# Tuning a helical minibinder against a Bacillales phosphoesterase

The starting design is a 64-residue minibinder that lays its first helix across a phosphoesterase from Bacillales, with a little support from its second helix. All structures and binding effects described here are computed predictions, not measurements.

Target sequence: MGILIMSDSHGLVREVSQVVNRHHVEKILHCGDFCVDHKREPFSNMTLVRGNCDSTQEVPTEQETKWRDLHILQTHGHLFGVKGSLLRLHYRAEEVGANVVVFGHSHVPVCGVERDILFLNPGSLQMPRGFHVPTYALLEETGTSPTETYISVAFYDHAGNPVPQLGGNYSVRRPMRSS

Starting binder: SEEERFERLYHRQYFKYLKVLADFLRENGRFSPEFYEELKRIMKENGFTEEEIEEFLREFRRAR

Structure prediction before any mutation:
């Protein structure tokens, strides 16, 4: 059982509910630009961060989730220049001790490891910038060693069809104590 | 450099996504000349070389 990760739903409610109801998961993370009342279902059951179009001050711009052998930094990404480089986001992840960073903003799915940290953008559930395939992701911990956490990530389109080209299996460092 | 390392990470992921997008549009009969030009423009803006763009488009054309 894992974590459902989505982003940039830009006002969609029914479609987001369909995604949530399709999967049995422990946590749901939304990386911002939900652009609706965050107290509305299904958003009220998610860990949210505020994106560009989200005006509420009740949702923070950044969240940290400690789950099993993962320390997840969650942000929308618009404050970190994520449309061309992940460097600034990497520095923030190092500051907080995260081994996974989830983000949005670019609407471009990202799933790759650099410096033993997994960077994961689930893509967008909408097509706001030209031609897009709407996507979201499911993250699972598949095992550990003394030094690493093993993770699988599966991507799906908005209808729940697998997109196997985008995910995979990854190794990251074990979560670090905050220092 | 560190900046180049993280730019390469982003570009590799974008390229994977563009292949998924192209396949999706082709399978659904939505591929058009407008998409073709937009794809080239987006790839140039994201630092892809002319060679990379031509290679991608060649794969695309063969699937037609």
């Amino acid at each position: 059982m894992g974590i459902l990760i989505m982003s940039d739903s830009h006002g969609l409610v029914r479609e987001v509910s369909q995604v949530v109801n399709r999967h049995h998961v422990e946590k749901i993370l939304h990386c911002g630009d939900f652009c609706v009342d965050h107290k509305r279902e299904p958003f009220s059951n998610m860990t949210l961060v505020r994106g560009n179009c989200d005006s509420t001050q009740e949702v923070p711009t950044e969240q940290e989730t400690k789950w099993r052998d993962l320390h997840i930094l969650q942000t929308h990404g618009h404050l970190f220049g994520v449309k061309g480089s992940l460097l600034r986001l990497h520095y923030r992840a190092e500051e907080v001790g995260a081994n996974v960073v989830v983000f949005g903003h670019s609407h471009v799915p990202v799933c790759g490891v650099e410096r033993d940290i997994l960077f994961l953008n689930p893509g967008s559930l909408q097509m706001p910038r030209g031609f897009h395939v709407p996507t979201y992701a499911l993250l699972e911990e598949t095992g550990t060693s003394p030094t690493e956490t093993y993770i699988s990530v599966a991507f799906y389109d908005h209808a729940g069809n697998p997109v196997p080209q985008l995910g995979g299996n990854y190794s990251v460092r074990r979560p670090m104590r905050s220092s | 450099s560190e900046e180049e390392r993280f730019e390469r990470l982003y570009h590799r992921q974008y390229f994977k996504y563009l292949k998924v997008l192209a396949d999706f549009l082709r399978e659904n009969g939505r591929f058009s000349p407008e998409f073709y030009e937009e794809l080239k423009r987006i790839m140039k803006e994201n630092g892809f070389t002319e060679e990379e763009i031509e290679e991608f488009l060649r794969e695309f054309r063969r699937a037609r």

Near the start of helix 1, binder Glu2 and Arg5 form salt bridges with target Arg115 and Glu114, respectively. Binder Phe6 and Leu9 cover a hydrophobic patch around target Leu86 and Phe119. Midway along, binder Tyr10, Gln13 and Tyr17 hydrogen-bond to the target backbone at Lys83, Cys111 and Val133. Farther on, binder Leu21 and Leu25, joined by Phe35 from helix 2, gather around target Phe131.

Each variant is built on, and compared with, the best design so far, called the parent. Mutations always refer to the binder.

## 1. R5Y+F6R

Predicted binding is weaker with R5Y+F6R, so the starting design remains the parent. The variant has no reliable pose, leaving only the old contacts to reason from. Tyrosine cannot reproduce Arg5's salt bridge to target Glu114, and F6R puts a charge where a ring lay against target Leu86, Leu87 and Phe119. Burying a charge among nonpolar groups is usually costly, though either mutation could contribute.

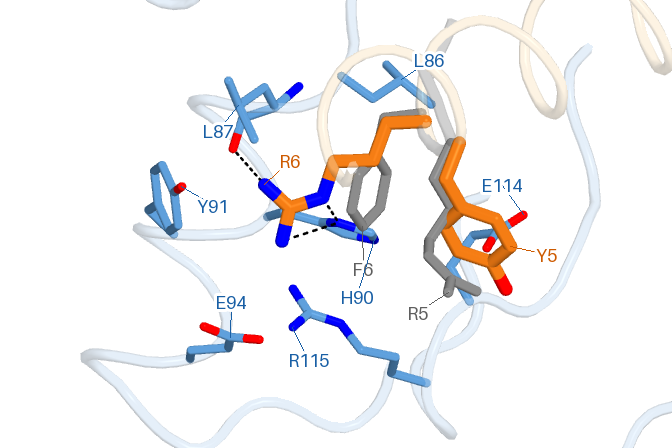
R5Y+F6R near target Leu86, Leu87, Glu114 and Arg115, with old side chains in gray, new ones in orange and target residues in blue. The close-ups each come from a single predicted structure, whose polar contacts are dashed; a bond that most other predictions lack is treated as absent in the text.

## 2. K16R+V20L

K16R+V20L weakens predicted binding and is dropped. On helix 1, Lys16 only grazes target Gln165 and Leu166, whereas Arg16 rests on Leu166 and hydrogen-bonds to the target backbone at Gln165 and Gly167. Leu20 keeps the same neighbors as the smaller valine. These contacts look, if anything, richer, and they do not explain the loss.

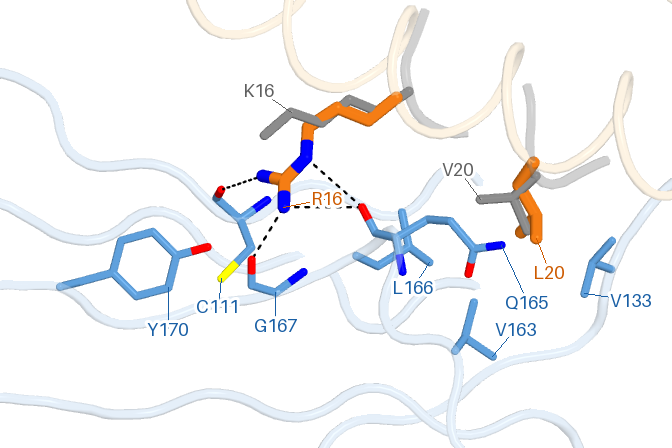
K16R+V20L beside target Val163, Gln165, Leu166 and Gly167.

## 3. E2Q+Y14E

With E2Q+Y14E, predicted binding is far weaker, and the parent stays. No dependable placement emerges for this variant. Gln2 lacks the charge that paired Glu2 with target Arg115, while Glu14 puts a carboxylate in place of a ring that leaned on target Val108. Losing an ion pair and nonpolar cover together plausibly accounts for the drop.

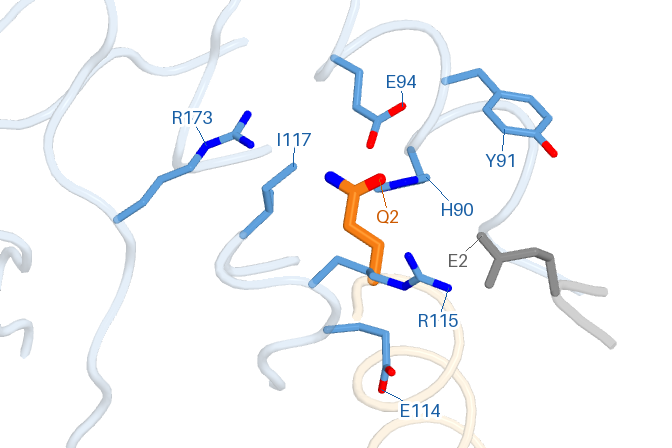
E2Q, with the variant overlaid on the parent's pose, near target Tyr91, Glu114 and Arg115.

## 4. Y10D+Q13F

The Y10D+Q13F variant is predicted to bind more weakly and is set aside. Its position on the target is uncertain. In the parent, Tyr10 and Gln13 hydrogen-bond to the target backbone at Lys83 and Cys111. Phenylalanine has no polar group to replace glutamine's, and aspartate offers little of tyrosine's packing surface, so both may loosen the middle of helix 1.

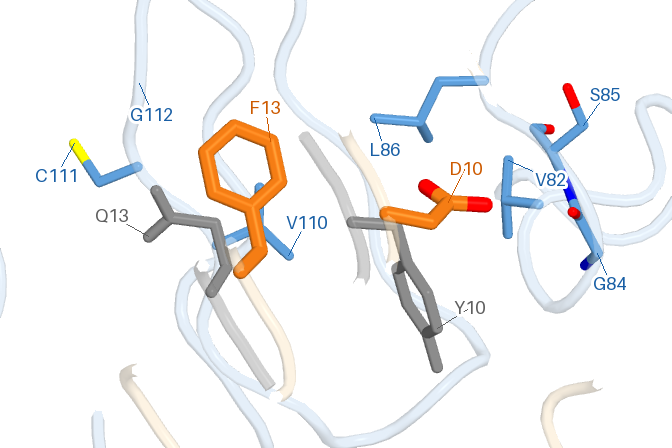
Y10D+Q13F with target Gly84, Leu86, Val110 and Cys111.

## 5. E7R+Y10L

E7R+Y10L gives stronger predicted binding and becomes the parent. Glu7 hardly reaches the target loop at Gly84 and Ser85, but Arg7 hydrogen-bonds to the Gly84 backbone. Leu10 gives up tyrosine's bond to target Lys83 and settles against Gly84, Ser85 and Leu86. Binder Glu2 and Tyr17 also pick up packing with target Leu87 and Val108, respectively. Leucine may suit the edge of the hydrophobic patch, but the credit belongs to the pair.

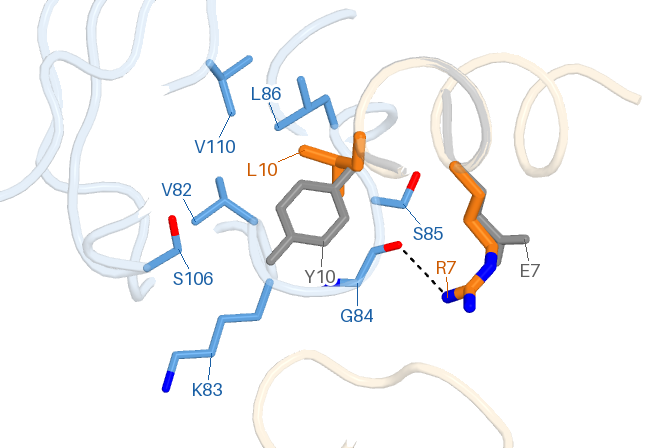
E7R+Y10L alongside target Lys83, Gly84, Ser85 and Leu86.

## 6. L9F+L39S

Predicted binding strengthens with L9F+L39S, and both mutations are carried forward. Phe9 retains leucine's contacts with target Leu86, Gly112 and Phe119 and extends to Glu114. Position 39, on helix 2, has no consistent target contact as either residue. Elsewhere, binder Phe6 reaches target Arg115, and Arg30 in the binder's loop hydrogen-bonds to the backbone of target Gly130. The larger ring is a tempting explanation, but an indirect effect of Ser39 is also possible.

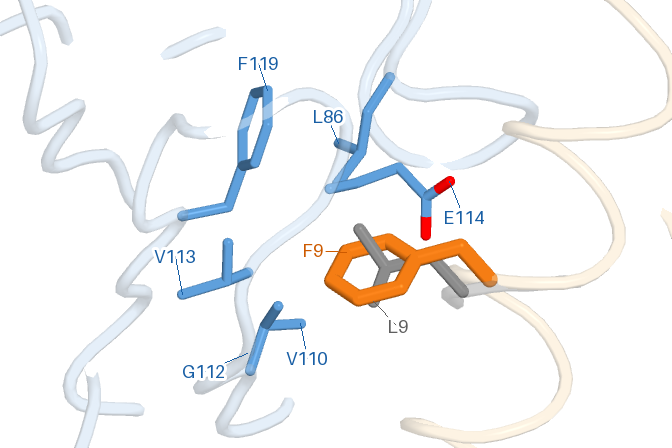
L9F among target Leu86, Gly112, Glu114 and Phe119.

## 7. F6T+N46P

F6T+N46P leaves predicted binding about the same, so the parent is kept. Thr6 still meets target Leu86 and Leu87 but loses the ring's reach to His90, Glu114, Arg115 and Phe119. Binder Arg5 and Arg12 also lose their salt bridges to target Glu114. On helix 2, Pro46 largely lets go of target Lys83, while binder Glu45 gains a salt bridge to it, which may compensate. In this combination, at least, position 6 does not need a ring.

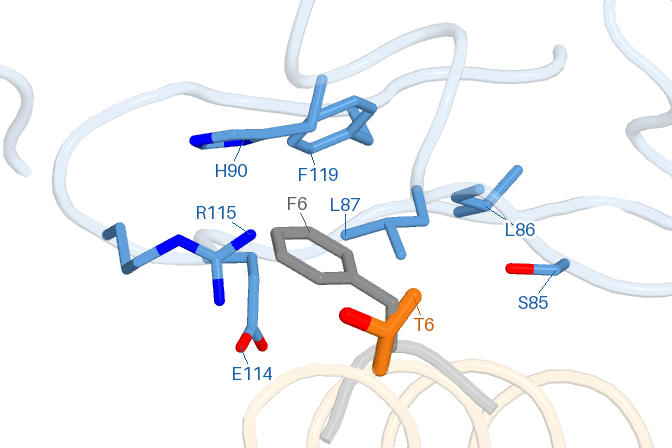
F6T facing target Leu86, Leu87, His90 and Phe119.

## 8. F24Y+N46D

There is little change in predicted binding with F24Y+N46D, and neither mutation is retained. Tyr24, late in helix 1, stays against target Val133 and adds a hydrogen bond to target Asp157. Asp46 touches target Lys83 as asparagine did. A new hydrogen bond often just replaces bonds to water, which could be why this one brings no evident gain.

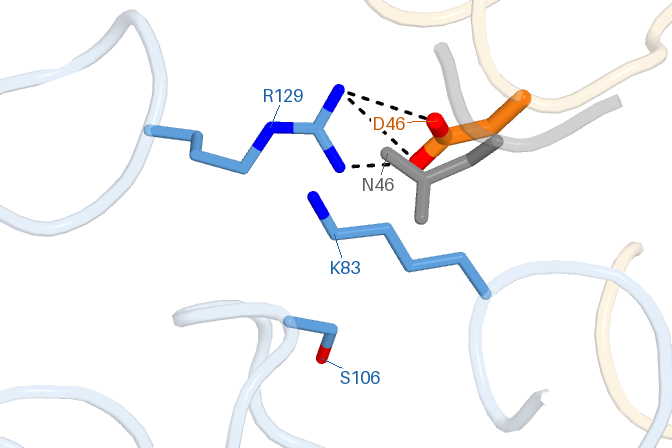
N46D near target Lys83, Ser106 and Arg129.

## 9. Q13K+E45R

Q13K+E45R makes predicted binding far weaker and is discarded. The variant cannot be placed with confidence. The parent's Gln13 lies on target Val110 and hydrogen-bonds to the Cys111 backbone, a setting that may suit a neutral amide better than a charged lysine. Arg45 could also repel target Lys83, which Glu45 only brushes. Both variants that replace Gln13 fare poorly, though neither changes it alone.

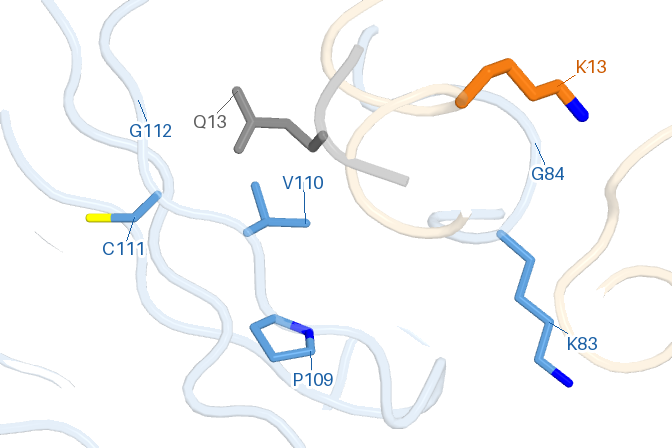
Q13K, with the variant superimposed on the parent's pose, beside target Val110, Cys111 and Gly112.

## 10. R5Y+E38A

Binding is predicted to be weaker for R5Y+E38A, so the parent stands. Tyr5 trades the salt bridge with target Glu114 for a hydrogen bond, while Ala38 on helix 2 still touches target Phe131. Binder Gln13 and Tyr17 lose their bonds to the target backbone, suggesting that helix 1 sits less well along its length. R5Y is shared with variant 1, which casts suspicion on it without isolating it.

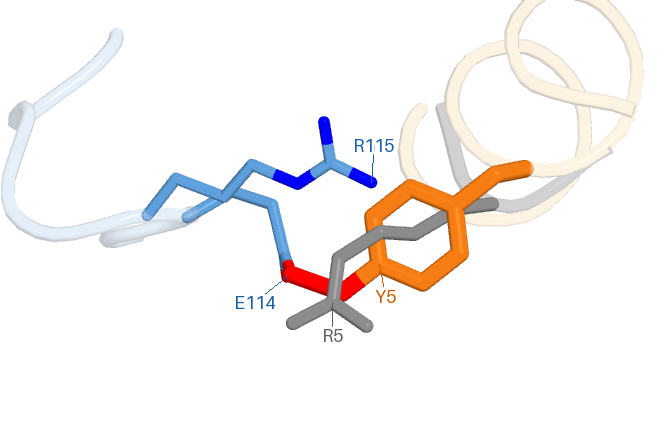
R5Y next to target Glu114 and Arg115.

## 11. F9Y+N46I

Far weaker predicted binding follows from F9Y+N46I, and the pair is rejected. Tyr9 gains a hydrogen bond to the backbone of target Gly112 but loses contact with Phe119. Ile46 meets target Val108 instead of Lys83, and the salt bridge from binder Arg12 to target Glu114 disappears. One reading is that satisfying the hydroxyl draws the ring off the hydrophobic patch, although Ile46 may share the blame.

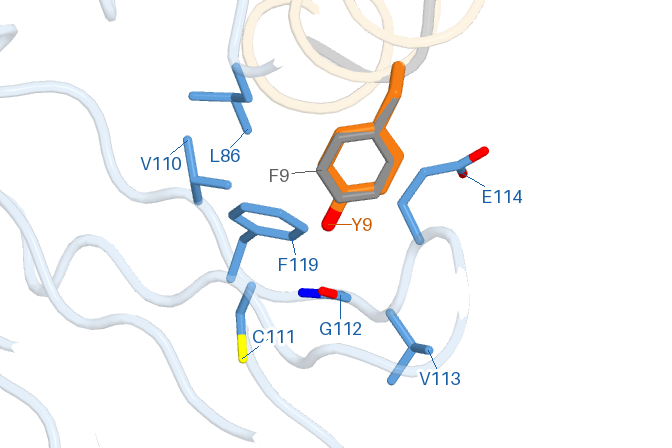
F9Y with target Leu86, Gly112, Glu114 and Phe119.

## 12. R7I+F24L

R7I+F24L is roughly level with the parent in predicted binding and is not adopted. In this parent, Arg7 only skims target Gly84 and Ser85, as does Ile7. Leu24 makes less contact with target Val133 than phenylalanine did. Binder Tyr17 gains a hydrogen bond to target His132 while binder Arg30 loses its bond to target Gly130, so small changes may be cancelling.

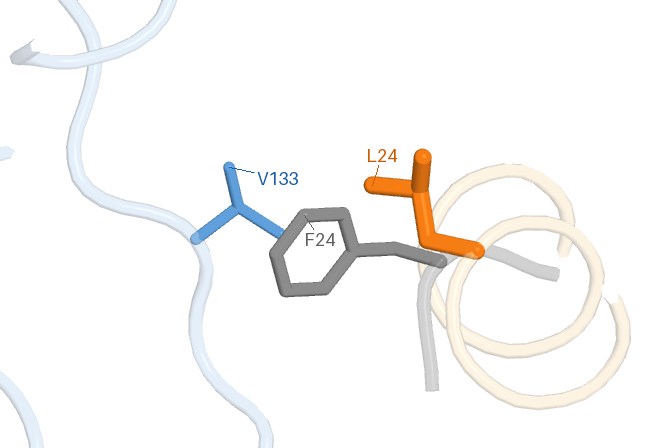
F24L beside target Val133.

## 13. R30S+N46D

Predicted binding comes out weaker for R30S+N46D, leaving the parent in place. The short Ser30 loses arginine's packing and hydrogen bond at target Gly130, while Asp46 forms a salt bridge with target Arg129. N46D was tolerated in variant 8, so R30S is the likelier cause. The Gly130 bond also vanished in variant 12 without a net penalty, however, so arginine may contribute more than that bond.

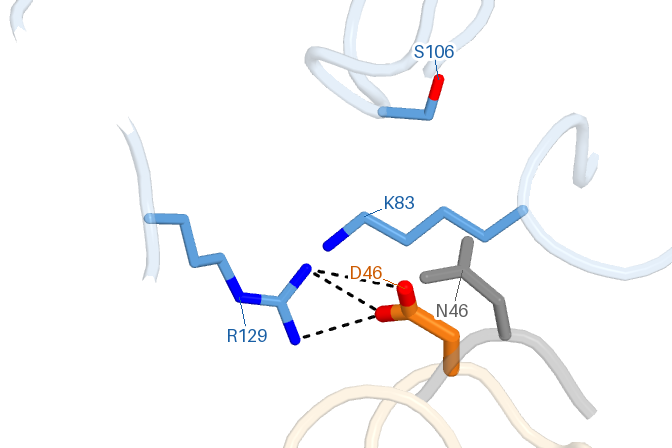
N46D with target Lys83, Ser106 and Arg129.

## 14. F9L+F24L

With F9L+F24L, predicted binding is essentially unchanged, and the parent carries on. Leu9 loses the reach to target Glu114 but holds Leu86, Gly112 and Phe119, and Leu24 rests on target Val133. Binder Tyr17 again bonds to target His132. Since F24L also appears in the neutral variant 12, leucine and phenylalanine seem comparable at position 9, a reason not to credit variant 6 to the ring alone.

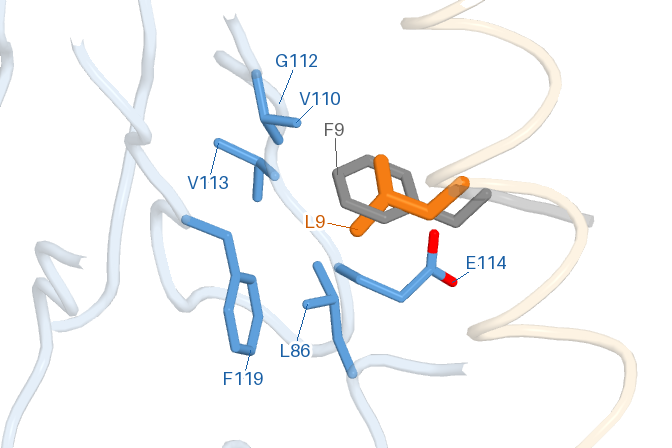
F9L among target Leu86, Gly112, Glu114 and Phe119.

## 15. E3W+I42R

E3W+I42R is predicted to bind more strongly and takes over as the parent. Glu3 touched target Leu87, whereas Trp3 covers both Ser85 and Leu87, and its own backbone hydrogen-bonds to Ser85. On helix 2, Ile42 had no lasting target contact, but the longer Arg42 hydrogen-bonds to the backbone of target Phe131. A broad ring and a far-reaching hydrogen-bond donor extend the interface in separate places, and either could drive the gain.

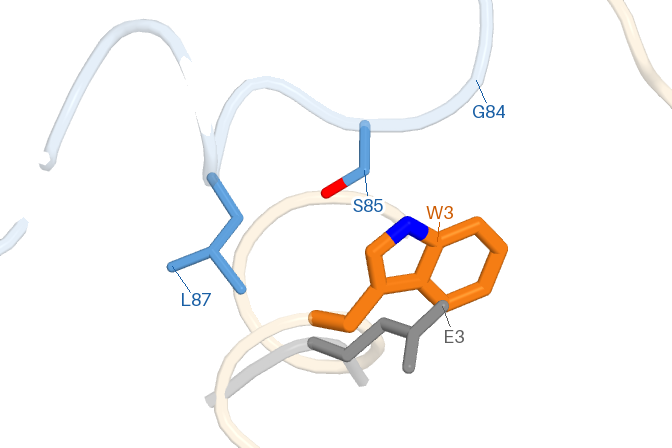
E3W near target Gly84, Ser85 and Leu87.

## 16. E2D+W3E

Introducing E2D+W3E weakens predicted binding, so neither mutation goes forward. Asp2 preserves the salt bridge to target Arg115 and the contact with Leu87. Returning to Glu3 removes the packing and hydrogen bond at target Ser85. Because position 2 keeps its contacts, the loss of tryptophan is the more plausible cause.

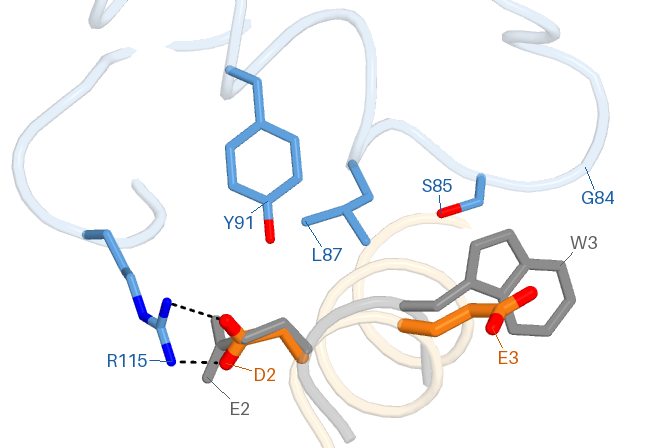
E2D+W3E beside target Ser85, Leu87 and Arg115.

## 17. L25M+E45A

For L25M+E45A, predicted binding is weaker and the parent is retained. Met25 meets target Phe131 as leucine did, and position 45 remains only marginally in touch with target Lys83. The losses appear elsewhere: binder Arg7 no longer bonds to target Gly84, and binder Leu21 leaves target Val133. A subtle shift in seating is possible, but contacts at the mutated sites do not explain the result.

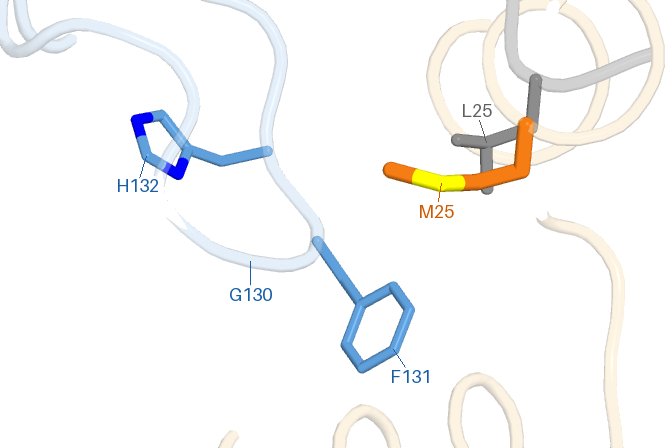
L25M next to target Gly130, Phe131 and His132.

## 18. W3E+F35V

W3E+F35V yields far weaker predicted binding and is dropped. Glu3 scarcely reaches target Ser85 and Leu87, which tryptophan covered. Position 35 only grazes target Phe131 before and after, yet binder Leu21 loses contact with target Val133. The drop is larger than in variant 16, which also carries W3E, so Phe35 may help support the binder's own helices.

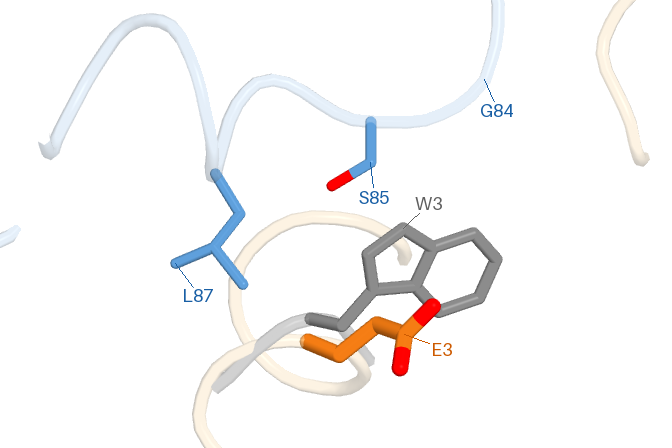
W3E with target Gly84, Ser85 and Leu87.

## The resulting design

The best design is variant 15, which carries E3W+E7R+L9F+Y10L+L39S+I42R relative to the start. Its predicted binding is far stronger than the starting design's, and its interface is modelled with confidence.

Final binder: SEWERFRRFLHRQYFKYLKVLADFLRENGRFSPEFYEESKRRMKENGFTEEEIEEFLREFRRAR

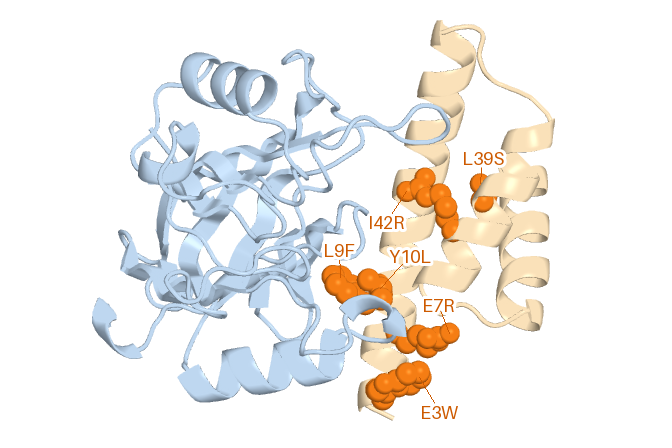
The whole final complex, with the target in pale blue, the binder in pale orange and side chains that differ from the start as orange spheres.

## What this target wants from a binder

The predictions favor a helix that brings nonpolar side chains to target Leu86, Leu87 and Phe119. On the binder, that means tryptophan at position 3, phenylalanine at 6 (with threonine tolerated in one pairing), phenylalanine or leucine at 9, and leucine at 10. Farther along, binder Tyr14 and Tyr17 cover target Val108, while binder Leu21 and Leu25 cover target Phe131. Position 24 accepts phenylalanine, tyrosine or leucine.

Around this packing, the favored design hydrogen-bonds to the target backbone through the neutral Gln13 and Tyr17 and the long Arg7, Arg30 and Arg42, though Arg7 appears replaceable. An acid at binder position 2 complements target Arg115, and arginines at 5 and 12 complement target Glu114.

The predictions disfavor arginine at binder position 6, acids at 3, 10 and 14, tyrosine at 5 or 9, replacing Gln13, and shrinking Arg30 or Phe35. Even the conservative-looking K16R+V20L loses ground. Every mutation was tried with a partner, so these preferences are inferences, best supported where different pairings agree, as they do for keeping Trp3, Arg5 and Gln13.